The surface covered by this binder ran from a set of strands to a helix near the target's C terminus, with hydrophobic side chains flanked by charged ones. The target was a bacterial lipoprotein LPP20-like domain-containing protein, and the binder was a 63-residue minibinder that met it with two helices. All structures and mutation effects here were computed, not measured.

Target sequence: MKVKPLIASLFMAGMLSACSSTSDNSASSSRVNVPDWVLNPVVENGIAAADCIKYSGNISIDQKMAVANARLALAQQIETRIEGLDKTFANRVDANDKTTVGSTFSSVSKQLTKQTLRGSRVVKADIVDIAGKDYFCALTTLSPELTKTLFQDLVKETKVKINPQDEQFLYQEFKAFKAEQDLEKEIARLTN

Starting binder: NPETEEQRRRKAKYRRFIAILQAEIEKVEEASKTASGKQYRENETYIARMQLLIDRLQLLIAQ

The binder's second helix made most of the contacts. Its L52 lay against target V34, V38 and I130, its L53 and L57 against target L183 and I187, and its R49 and R56 paired with target D51 and E186. From the first helix, R10, K13 and Y14 reached the target's acidic E180 and E184.

The first variant combined R to P at position 41 with A to M at position 48, both in the second helix. R41 had rested on target K54 and S56, and A48 on target Y135. The modelled interface came out less stable. The binder shifted, P41 made no lasting contact, and M48 lay against target C52, I130 and Y135, while binder E44 lost its backbone hydrogen bond to Y135. Lost reach at 41 or added bulk at 48 could have been responsible, and neither mutation was kept.

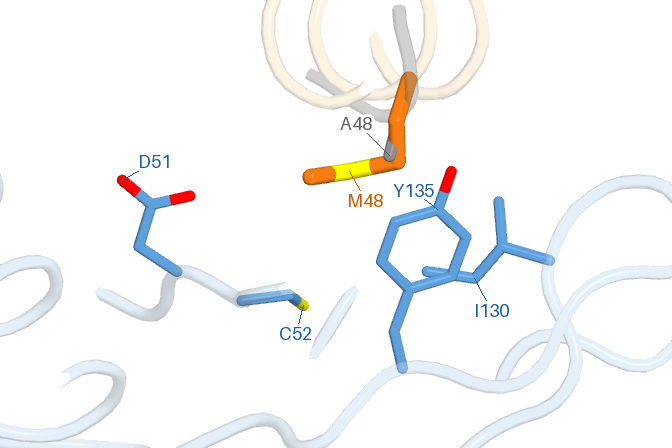
A to M at position 48, with the old side chain in gray, the new in orange, and target D51, C52, I130 and Y135 in blue. Each close-up shows one of several predicted models, with close polar atoms joined by dashes; the text counts only contacts that most of the models share.

Next came S to N at position 32, a first-helix site without steady target contact, together with R to Y at position 41, beside target K54 and S56. The pair was expected to strengthen the complex, and this variant became the incumbent. N32 stayed clear of the target and Y41 kept the arginine's partners. Binder E29 gained a salt bridge to target K133, although some first-helix packing was lost. Removing a positive charge beside a lysine may have helped, but the two mutations were not separated.

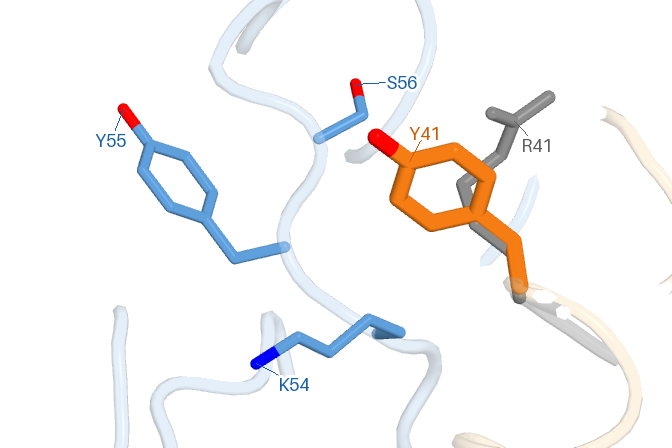
R to Y at position 41, with target K54, Y55 and S56.

L to W at position 57 replaced a second-helix leucine seated on target L183 and I187. Predicted affinity fell sharply, and the leucine stayed. The binder could no longer be placed reliably, which suggested that the site had no room for an indole ring.

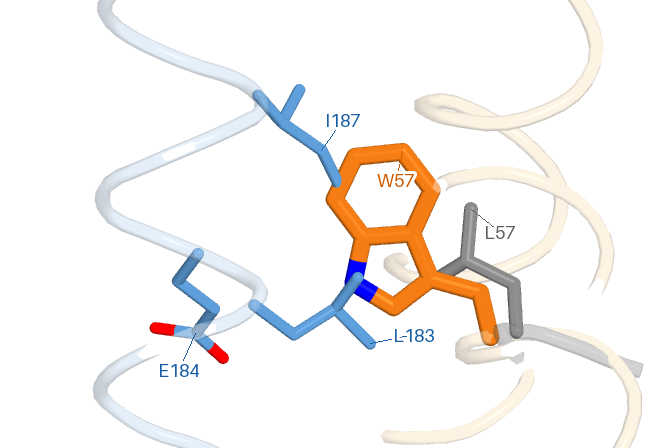
L to W at position 57, laid onto the earlier pose beside target L183, E184 and I187.

A to G at position 48 removed the methyl group that touched target Y135. This was a probable improvement and was carried forward. G48 made a backbone hydrogen bond to Y135, and binder F17 regained contact with target E184. Glycine usually costs a helix some stability, but here it may have allowed a closer approach, consistent with the poorer showing of the methionine-containing variant.

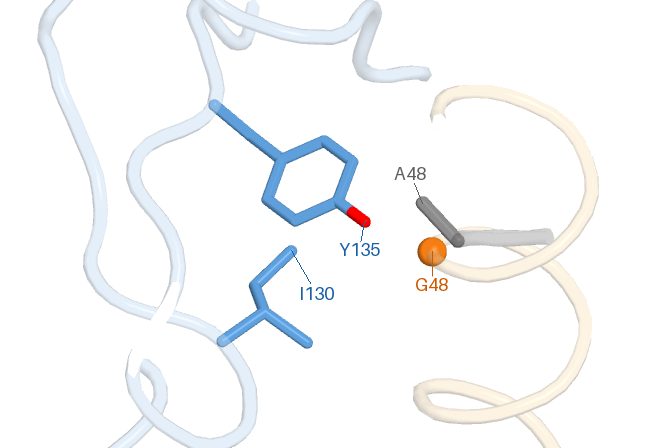
A to G at position 48, with target I130 and Y135.

V went in next, as Y to V at position 41, where the ring had lain on target K54 and S56. In the prediction this looked like a worse binder than the incumbent, so tyrosine remained. Valine only grazed those two residues and, like proline, was probably too short to cover them.

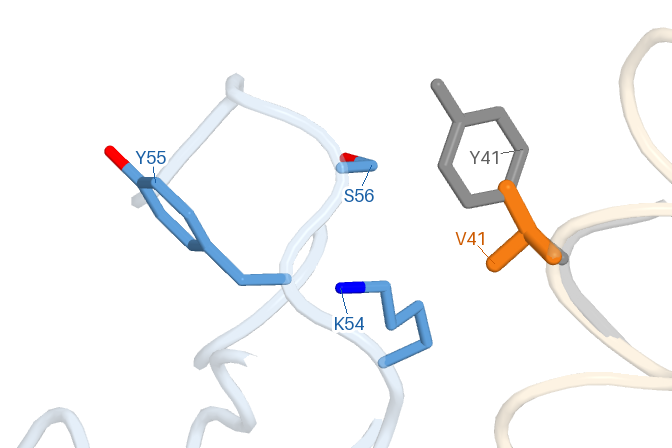
Y to V at position 41, with target K54, Y55 and S56.

Q to Y at position 22 altered a first-helix residue with no regular partner on the target. The modelled interface was about as stable as before, and the incumbent stood. The tyrosine found no partner either.

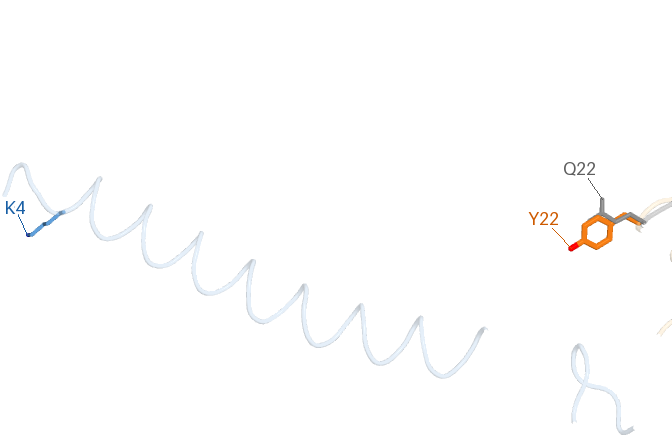
Q to Y at position 22, with target K4.

R to K at position 49 came with R to I at position 56. R49 had paired with target D51 and touched L190, while R56 had paired with target E186 and touched L39 and L183. These mutations were expected to weaken the complex greatly and were dropped. Both salt bridges vanished, leaving K49 on L190 and I56 on L39, and in the shifted pose binder Y14 left target E180. Keeping a positive charge at 49 had not preserved its bridge, though the damage could not be assigned to either mutation alone.

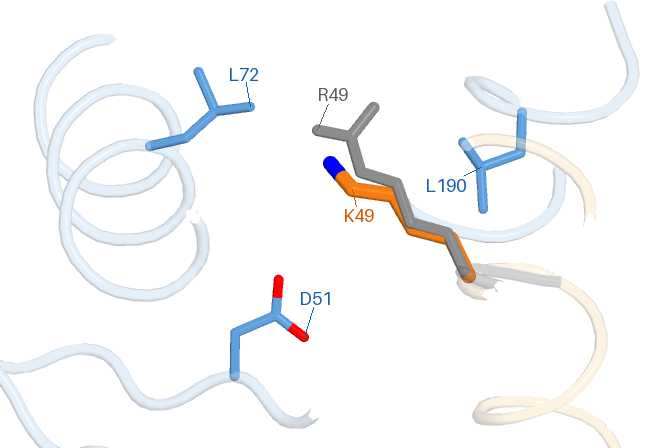
R to K at position 49, with the old binder laid onto the new pose beside target D51, L72 and L190.

R to E at position 15 reversed a first-helix charge outside the interface. Predicted affinity was about the same, and the mutation was not kept. Binder R49 slipped off target L190, but E15 itself made no lasting contact, probably the reason its charge mattered little.

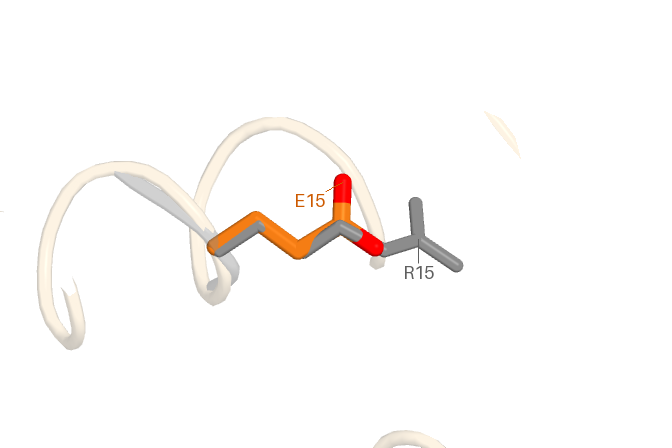
R to E at position 15, with the old binder laid onto the new pose and no target residue near enough to draw.

Y to K at position 14 was combined with R to L at position 49. Y14 had lain against target E180 and hydrogen-bonded to it, and R49 had engaged target D51 and L190. The prediction was a severe impairment, and the incumbent stood. No dependable pose emerged, so new contacts could not be read. Both variants lacking R49 had fared very poorly, hinting that its salt bridge mattered, but each carried a second mutation.

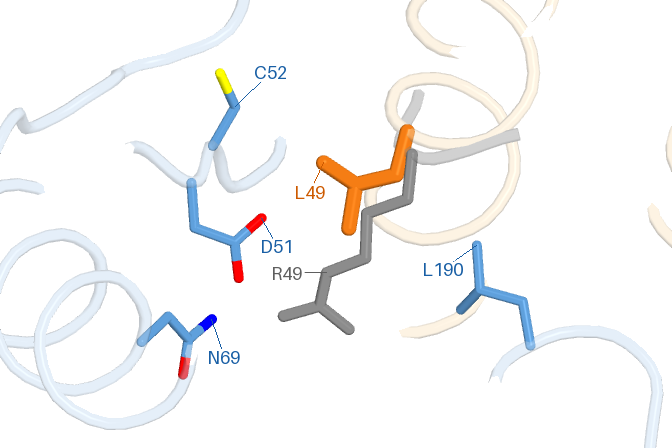
R to L at position 49, laid onto the earlier pose beside target D51, C52, N69 and L190.

Another variant joined R to L at position 16, off the interface, with D to N at position 55, which in the incumbent touched target V32. As modelled, it looked like neither a better nor a worse binder and was set aside. L16 found no partner, and N55 merely brushed target V32, V34 and L39, apparently too lightly to matter.

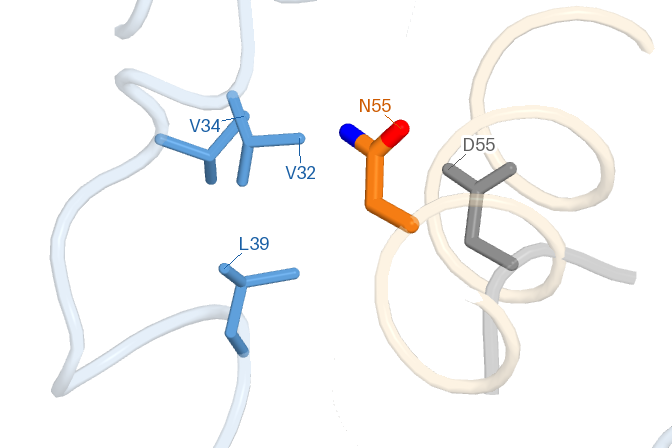
D to N at position 55, with target V32, V34 and L39.

A to R at position 62 changed a residue near the binder's C terminus that had no steady contact. The computed interface was about as stable as before, so alanine stayed. R62 sat near the like charge of target R31, while binder R56 gained a hydrogen bond to the backbone of target V38 and binder R49 left target L190. Small gains and losses may have cancelled.

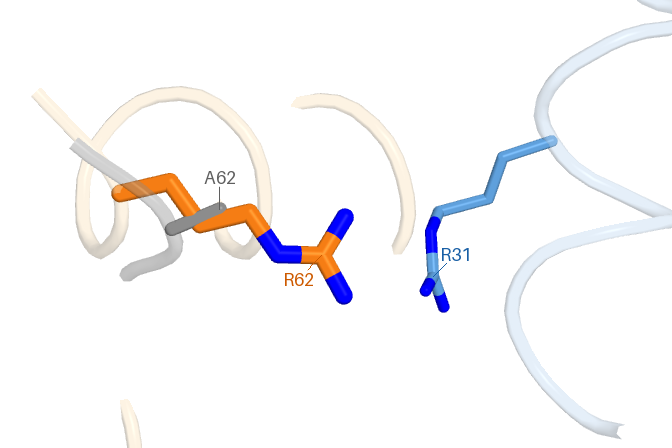
A to R at position 62, with target R31.

I to M at position 20 lengthened a first-helix side chain that just reached target T191. It was expected to leave the complex essentially unchanged and was not adopted. M20 settled onto T191 and binder L60 onto target E180, but binder Y46 and R49 each lost an interaction with target L190, perhaps an even trade.

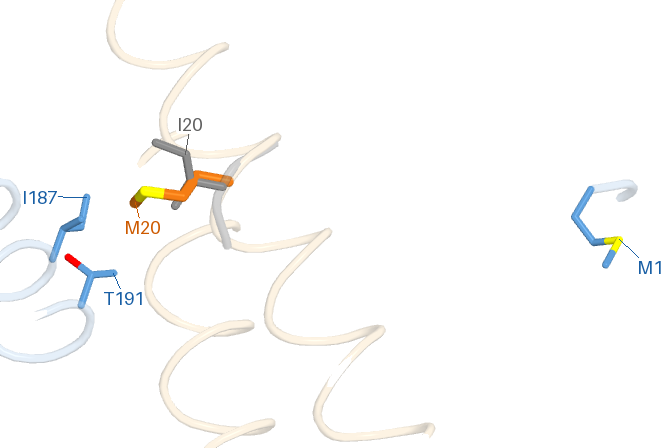
I to M at position 20, with target M1, I187 and T191.

Q to F at position 58 put a ring at a second-helix site with no lasting target contact. Predicted affinity held level, and the incumbent remained. F58 leaned on target R31, a contact that seemed to add little by itself.

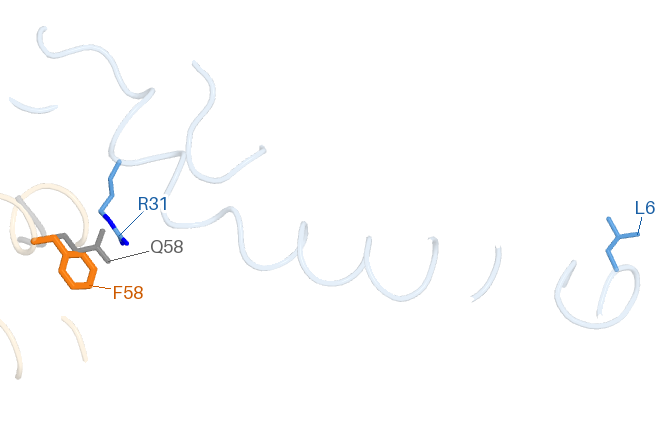
Q to F at position 58, with target L6 and R31.

A to G at position 62 trimmed the unengaged alanine near the binder's end. This was a probable wash and was not retained. G62 stayed free, though the pose moved, with binder R56 bonding to the backbone of target V38 and binder F17 leaving target E184. The position appeared indifferent to side-chain size.

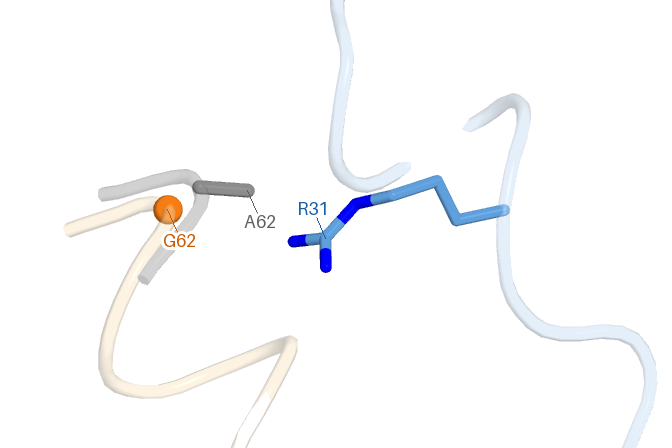
A to G at position 62, with target R31.

R to T at position 15 again replaced an arginine lying outside the interface. The modelled variant looked no better or worse than the incumbent, which stayed. The pose shifted, but threonine, like glutamate, did not engage the target.

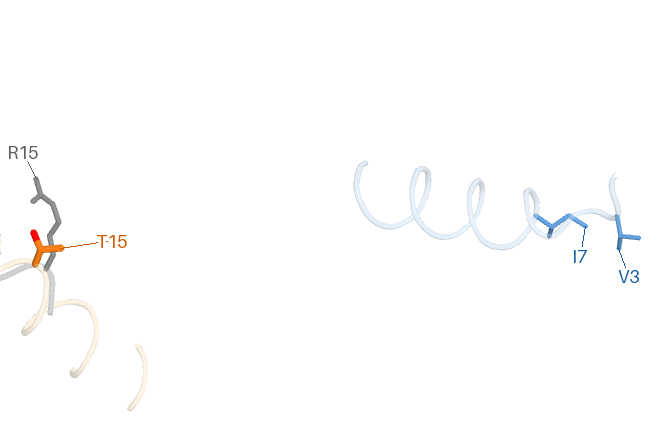
R to T at position 15, with target V3 and I7.

D to Y at position 55 replaced the second-helix aspartate resting on target V32. The predicted interface was more stable, and this variant became the incumbent. The new tyrosine hydrogen-bonded to target S30 and spread across S30, R31, V34 and L39, although binder F17 lost target E184. Since the variant with asparagine here had made no difference, the gain probably came from the ring and its hydroxyl more than from removing the charge.

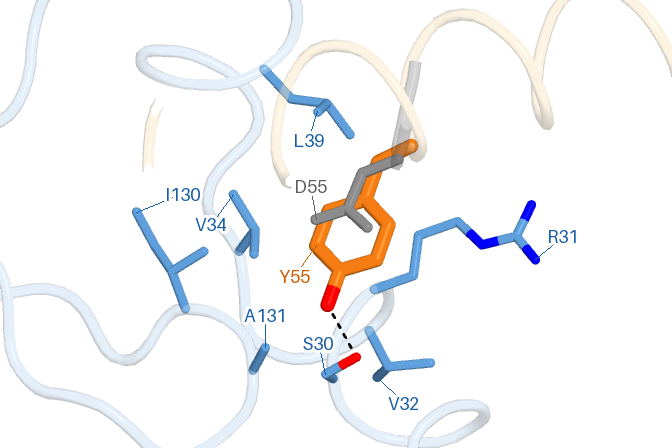
D to Y at position 55, with target S30, R31, V32, V34, L39, I130 and A131.

T to I at position 45 changed a second-helix threonine that touched target I53 and hydrogen-bonded to the backbone of target K54. It was expected to weaken the complex, and threonine was kept. I45 contacted both residues but had no hydroxyl for the hydrogen bond, and binder R56 lost its salt bridge to target E186. The added packing apparently could not repay those polar losses.

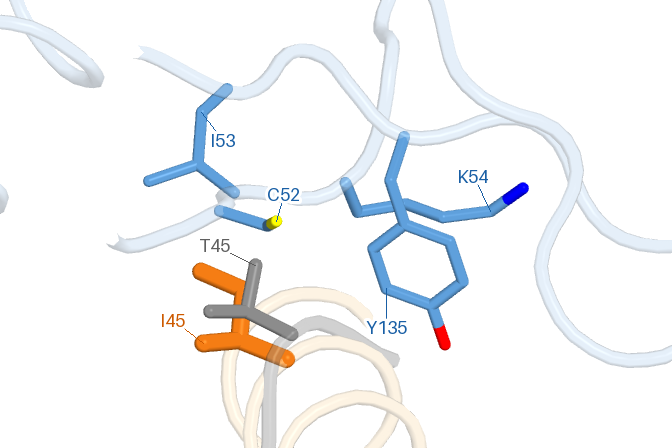
T to I at position 45, with target C52, I53, K54 and Y135.

The best design overall carried S to N at position 32, R to Y at position 41, A to G at position 48 and D to Y at position 55. It was predicted to bind far better than the starting design, with a confidently modelled interface.

Final binder: NPETEEQRRRKAKYRRFIAILQAEIEKVEEANKTASGKQYYENETYIGRMQLLIYRLQLLIAQ

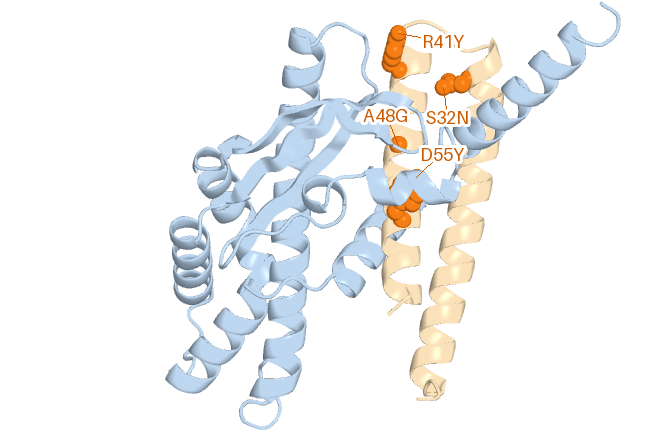
The final complex, with the target in pale blue, the binder in pale orange and the side chains that differ from the start as orange spheres.

The predictions favored a binder whose second helix carried the interface, with leucines at 52, 53 and 57 on the target's hydrophobic side chains. Around them they favored tyrosine at 41 to reach target K54 and S56, glycine at 48 against target Y135, and tyrosine at 55 to cover the patch from target S30 to L39. They also favored a threonine hydroxyl at 45 for the target's backbone. Less certainly, because these were changed only in pairs, they favored arginines at 49 and 56 for target D51 and E186, and tyrosine at 14 for target E180. They disfavored tryptophan at 57, a short side chain at 41, a purely hydrophobic one at 45 and possibly bulk at 48, while the mutations tried at binder positions 15, 16, 20, 22, 58 and 62 made little predicted difference.